The surface our binder covers has a hydrophobic patch in the middle, an acidic helix on one side, and on the other a strand whose backbone is available for pairing. It belongs to a DUF211 domain-containing protein from Halobacteria.

Here is the target sequence: MAAVRRLVIDVLKPHDPPLLTFTKQLAEIESVEGVTSSLIELDQEVQNIKLTFESDDLDFEAIDETIENLGGSVHSVDQVACGDSVVTDRRTLQDG

And here is the starting design, a minibinder of 92 residues: SEELERELREALSRYADRLLARKRNYPRSALEAMMLQELLRFARDRGIGFDAEMRRGEGLRVRTEQPDVVMPLVPTFREVFRELARAYFARQ

This is the structural model for those sequences.
Amino acid sequence: MAAVRRLVIDVLKPHDPPLLTFTKQLAEIESVEGVTSSLIELDQEVQNIKLTFESDDLDFEAIDETIENLGGSVHSVDQVACGDSVVTDRRTLQDG
Amino acid sequence: SEELERELREALSRYADRLLARKRNYPRSALEAMMLQELLRFARDRGIGFDAEMRRGEGLRVRTEQPDVVMPLVPTFREVFRELARAYFARQ
Repeated sequence: MAAVRRLVIDVLKPHDPPLLTFTKQLAEIESVEGVTSSLIELDQEVQNIKLTFESDDLDFEAIDETIENLGGSVHSVDQVACGDSVVTDRRTLQDG
Repeated sequence: SEELERELREALSRYADRLLARKRNYPRSALEAMMLQELLRFARDRGIGFDAEMRRGEGLRVRTEQPDVVMPLVPTFREVFRELARAYFARQ
């Protein structure tokens, strides 16, 4: 079945909670199998971070809600990848 | 088929109305991702298979072994998303 398998987003968050704590909370979302984070830039008020989520079936709305509860906001969605099976890059069928 | 495209338009439009009702300030790319998630639900419920990718600024790319079924859905998705985005950002 087709599902969201990877989501790459930029998030603006306050300095608290620290990035490690923020990332751990996101990893606890049921639909998230893995999440990595990296700092893009920061200023005196906020951090801009990049998050990459991996799963068999990601739930964007759950991720957005968790980010909001932690005081952050989704700044942009850079990539969404969806599939209905485990397909490697070597089996690419190109269409329009 | 025209019937499948009409069903998709109805499903996406109902979901778009729910997004318009929210008190949130989503960027355009987040709206697009949520609409794609709804397209995936529509397809999953009907056993329609495809892979898809969206990258910021590049739109929806689709790969499928059922192009006669899947490819006509892409224009419908784009049309409904454009309508949602117009309405969403005009309400400010």

The binder's second helix lies across target F60, V77 and V80. Its first strand and the following loop pair with target C82, V80 and D78, while binder R22 and R24 form salt bridges to the acidic helix. Every structure and binding change you will meet is computed rather than measured. Swaps are always in the binder, and each variant is compared with the parent, the best design so far.

We begin with R56K and T64I. Binding after these swaps is predicted to be much weaker. In the loop after the first strand, lysine keeps the backbone pairing with target D78 but loses arginine's salt bridge to it and its hydrogen bond to target S76. Loop residue 64 only grazes the target. Arginine's branched head may be what is missed, though the swaps are not separated.

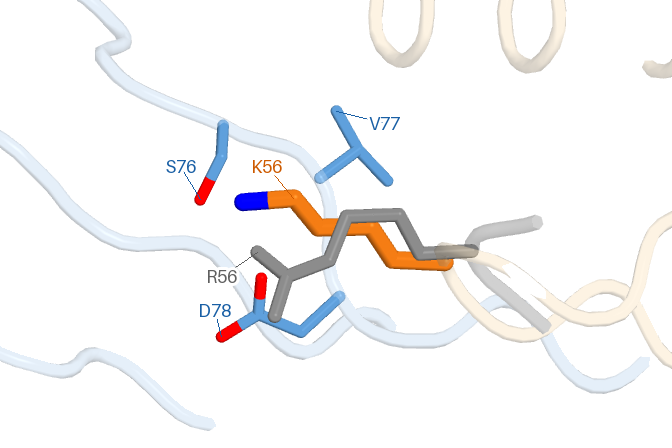
R56K beside target S76, V77 and D78, with the old side chain gray, the new one orange and target residues blue. Only one of the repeated predictions is pictured each time, with dashes for its possible hydrogen bonds; the discussion ignores those that don't recur across predictions.

Next come R22L and D51V. Computationally, the binder carrying them compares very unfavorably with the parent. Leucine cannot make the first helix's salt bridge to target E61, and valine replaces a strand aspartate that hydrogen-bonds to the backbone of target D84. No reliable pose emerges, so the new contacts are unknown.

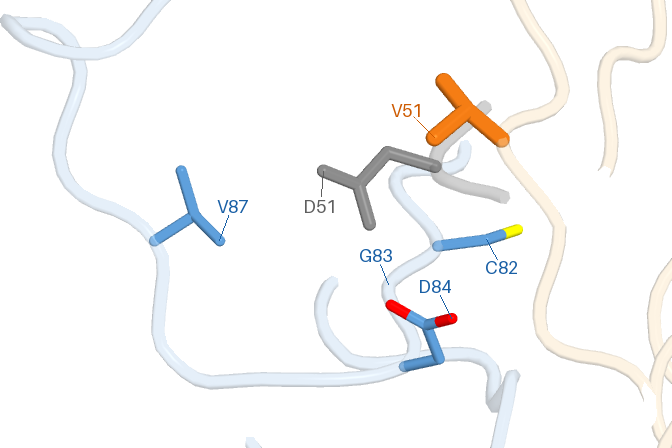
D51V, overlaid on the parent's pose, near target C82, G83 and D84.

Now take D51I with E65D. Their predicted effect on binding, judged against the parent, is a reduction. Isoleucine gives up the contact with target G83 and the bond to D84, and merely brushes C82. Loop position 65 has no lasting contact either way, which points toward position 51.

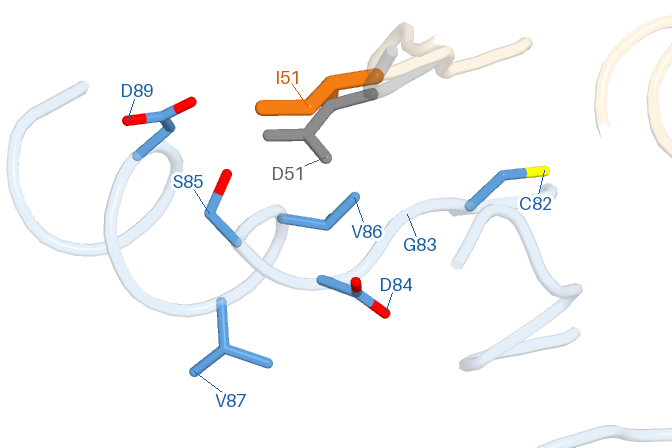
D51I beside target C82, G83, D84 and S85.

Our next pair is A33V and E53V. Binding-wise, this variant is predicted to be improved. On the second helix, alanine touched target V77, whereas valine also reaches F60 and V80, plausibly filling the hydrophobic patch better. On the strand, position 53 trades a hydrogen bond to target Q79 for packing against L93, and elsewhere binder Y26 loses its bond to target D64. Both swaps go forward in the new parent.

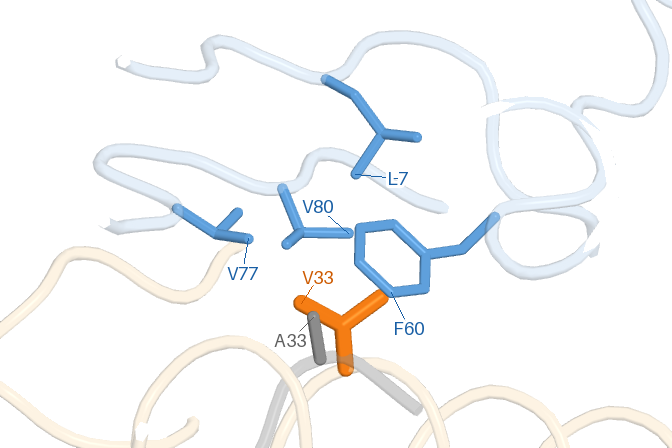
A33V among target L7, F60, V77 and V80.

With D51V and A52L, the binder is expected to be much looser than the parent. Leucine keeps alanine's backbone pairing and packing with target C82. Valine rests against target V87 instead of G83, and the bond to D84 goes again. Hydrophobic contact seems a poor substitute for that bond.

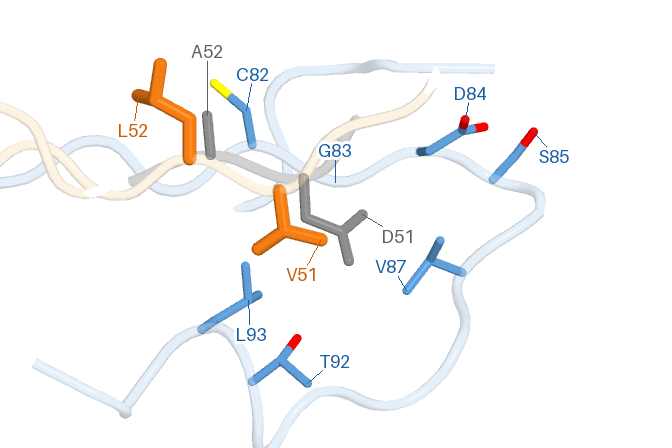
D51V and A52L near target C82, G83, D84 and V87.

For Q37M with R61G, predicted target affinity is far lower than the parent's. Glutamine on the second helix hydrogen-bonded to the backbone of target F60; methionine only packs there, against V4, D59 and F60. Glycine removes light contact with the target's tail and may loosen the binder's second strand. The binder shifts, and its V33 and L36 leave target V80.

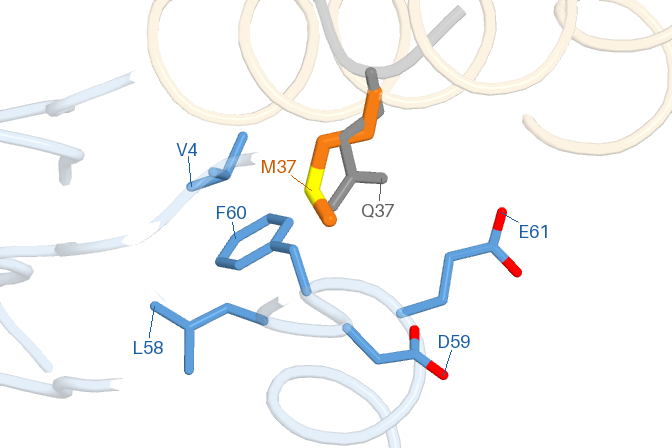
Q37M beside target V4, D59 and F60.

Keep Q37M, but pair it with R55I. Modelled binding after these swaps is weaker. Methionine again forfeits the hydrogen bond to target F60, while strand position 55 moves from target Q79 to R90. Binder L40 also loses its hold on target A2 and A3.

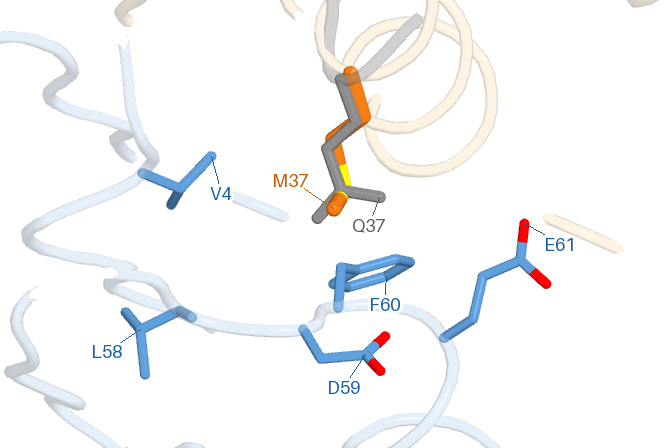
Q37M with target D59, F60 and E61.

What about V33N and F50I? Computationally, this binder fares far worse than the parent. Asparagine puts a polar amide where valine met target F60, V77 and V80, which is probably costly. Loop residue F50 had only skimmed the target. Without a trustworthy pose, that explanation stays tentative.

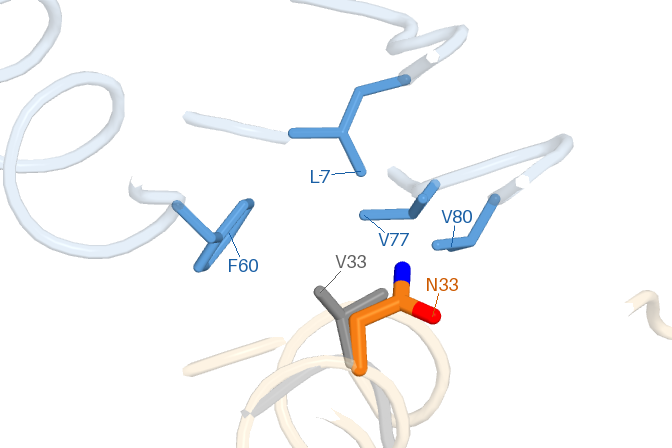
V33N, overlaid on the parent's pose, among target F60, V77 and V80.

Then we have A52V and R61E. Their computed effect is a reduction in binding. Valine preserves the strand's contacts with target C82, while glutamate drops arginine's faint contact with the tail, which includes the acidic target D95. Binder L40 and R63 lose packing too. Either bulk or charge could be responsible.

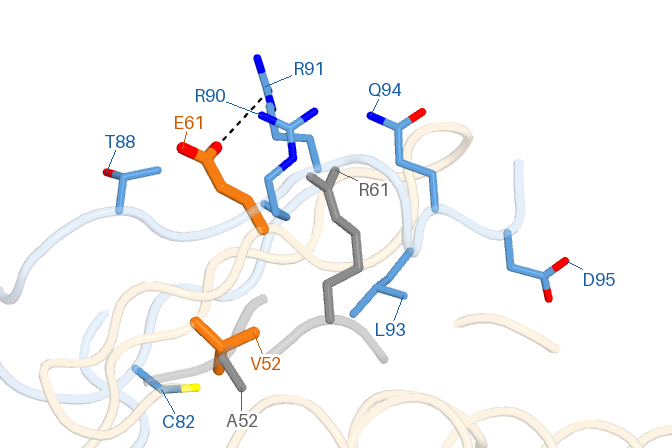
A52V and R61E with target C82, L93, Q94 and D95.

Consider M34N with D51Y. In predicted binding, this variant is badly impaired. Methionine on the second helix lay against target F60 and E61, but asparagine hardly reaches F60. Tyrosine spreads over target C82, G83, S85 and V87, yet lacks the bond to D84. Binder Y15 and Q37 also lose their hydrogen bonds, so broader contact at one position need not mean a better interface.

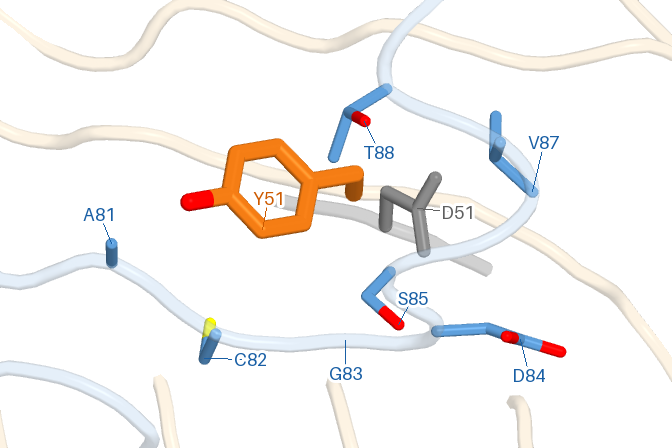
D51Y beside target C82, G83, D84, S85 and V87.

With R22W and A30T, we get a binder expected to be far looser. Tryptophan cannot form the salt bridge to target E61, and threonine brings a branched, polar group to where a small helical alanine met target F60. Either could hurt, and the pose is too uncertain to tell.

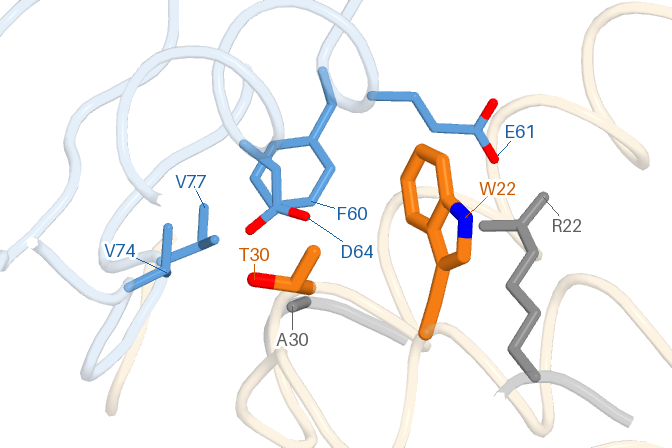
R22W and A30T, overlaid on the parent's pose, near target F60 and E61.

For M34R with A52W, computed affinity is far below the parent's. A charge replaces the methionine against target F60, and a large ring replaces the alanine against target C82. Crowding is a reasonable guess, but there is no dependable pose to check it against.

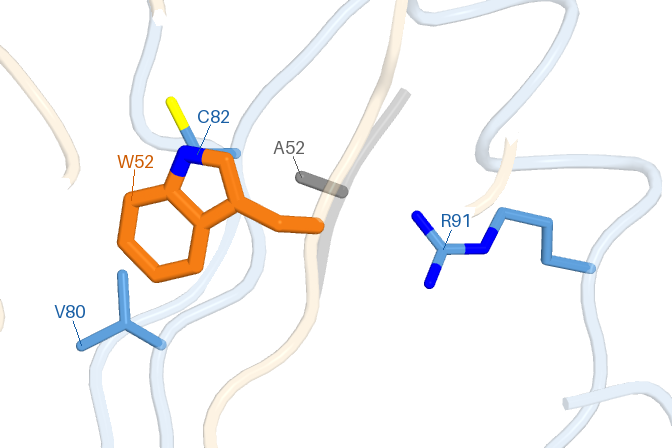
A52W near target V80, C82 and R91.

Now A30T returns alongside M54V. Binding is predicted to be much weaker. In the parent, A30 sits against target F60, and strand residue M54 both pairs with and leans on target V80. Neither variant containing A30T settles into a clear pose, which casts suspicion on threonine without isolating it.

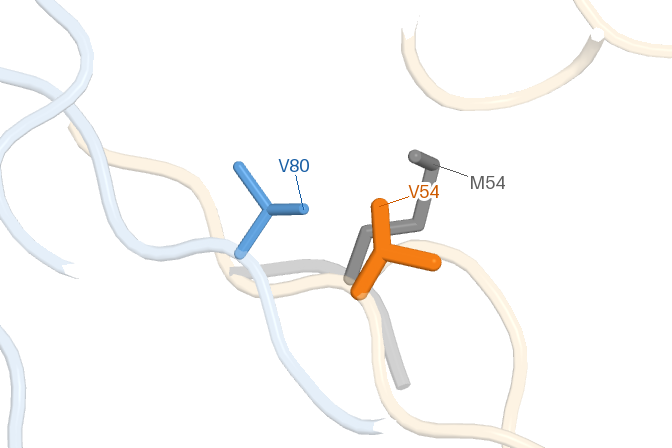
M54V beside target V80.

Let's turn to Y26F and R63E. Computationally, this binder binds comparably to the parent. Either ring at loop position 26 just brushes target D64. On the second strand, glutamate gives up arginine's packing against target T92 and L93, suggesting that this tail contact matters little. We keep the parent.

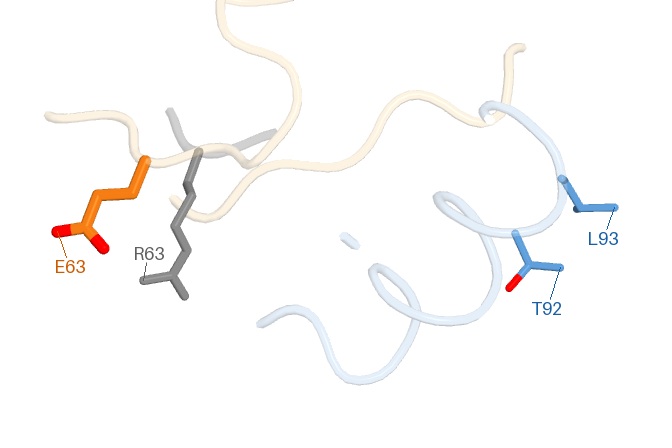
R63E beside target T92 and L93.

Next are Q37Y and R56Y. Their predicted effect on binding is a large reduction. Tyrosine 37 looks well placed, packing against target V4, L58 and F60 and bonding to the backbone of the latter two. But tyrosine 56 loses all of arginine's grip on target S76 and D78, and the binder moves. That loss may outweigh any local gain.

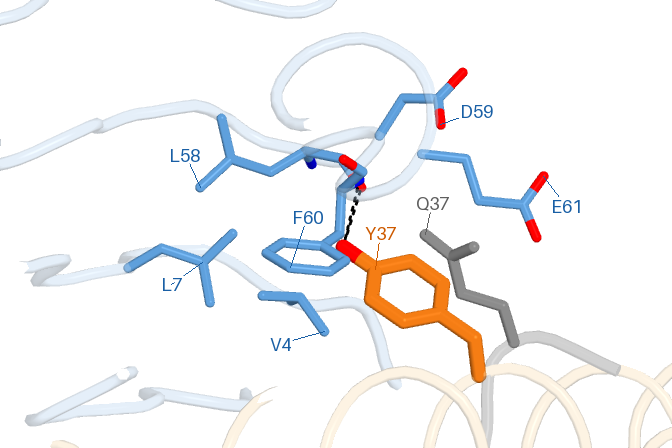
Q37Y among target V4, L58 and F60.

Take F50T with R55E. Binding-wise, the modelled variant is severely impaired. Position 50 stays marginal, and glutamate replaces packing against target Q79 with a hydrogen bond to it. Binder L36 comes off target V80. Extra negative charge near target D78 may be unwelcome, but the contacts alone don't explain so large a drop.

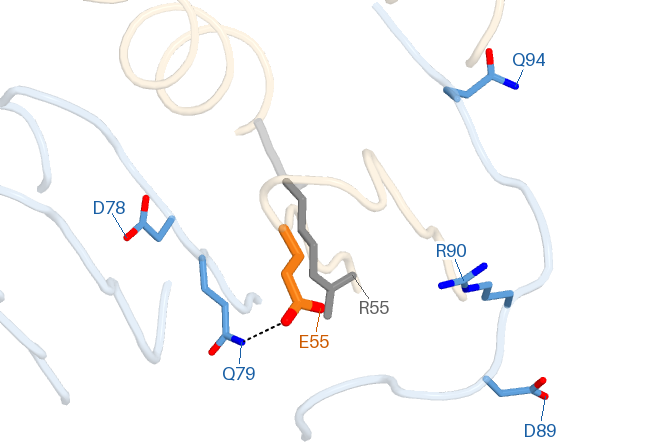
R55E near target D78, Q79, D89 and R90.

With M54R and R55N, the binder is expected to be tighter than the parent. Arginine keeps methionine's backbone pairing and packing with target V80, presumably helped by its similarly long stem. Asparagine hydrogen-bonds to target Q79, as glutamate did, but carries no charge. We can't divide the credit, and both swaps enter the new parent.

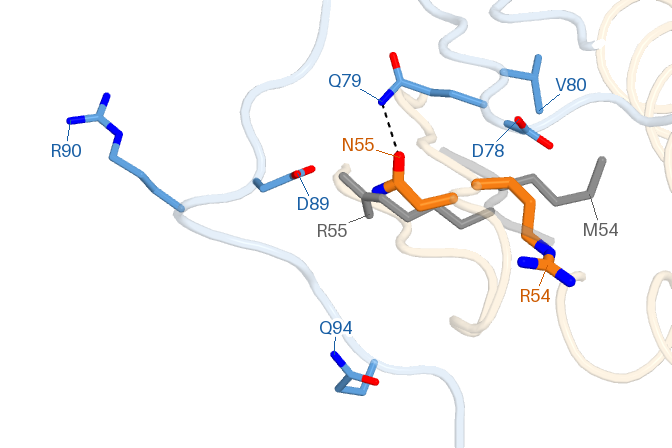
M54R and R55N beside target D78, Q79 and V80.

Now consider G49S and Y88S. Predicted target affinity is higher than the parent's. In the loop before the first strand, glycine made no lasting contact, whereas serine hydrogen-bonds to target D84. Position 88, on the third helix, has no steady contact before or after. The new bond is the likelier explanation, although Y88S could act indirectly, and both are kept.

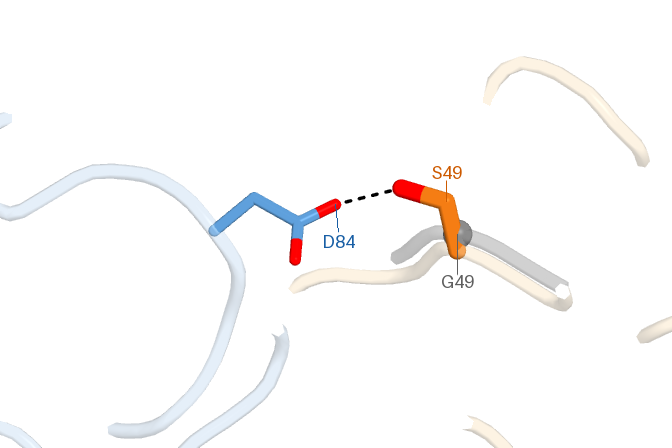
G49S beside target D84.

That gives us the best design overall, carrying A33V, G49S, E53V, M54R, R55N and Y88S. It is predicted to bind far better than the start, with a confidently modelled interface.

Here is its sequence: SEELERELREALSRYADRLLARKRNYPRSALEVMMLQELLRFARDRGISFDAVRNRGEGLRVRTEQPDVVMPLVPTFREVFRELARASFARQ

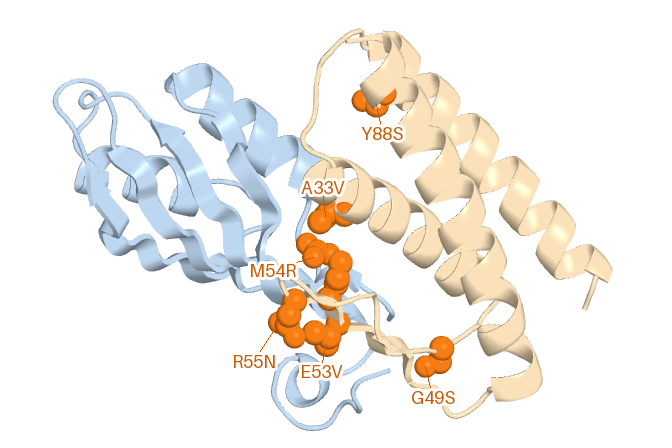
The final complex, with the target pale blue, the binder pale orange and side chains that differ from the start as orange spheres.

So what does this target want? Remembering that the swaps came in pairs, the predictions favor a helix fitted closely to target F60, V77 and V80, with a small alanine at binder position 30, valine at 33 and methionine at 34. Binder L36 and L40 extend that packing, and Q37 bonds to the target backbone. Alongside, binder R22 and R24 supply positive charge for target E61, D64 and E68.

The predictions also favor backbone pairing along target D78, V80 and C82. Here the binder does best with a small residue at 52, valine at 53, a long side chain at 54, a neutral hydrogen-bonding one at 55 and arginine at 56, while serine 49 and aspartate 51 hold target D84. They argue against hydrophobic replacements at 22, 37 and 51, extra bulk at 52, giving up arginine 56, and polar groups in the hydrophobic patch.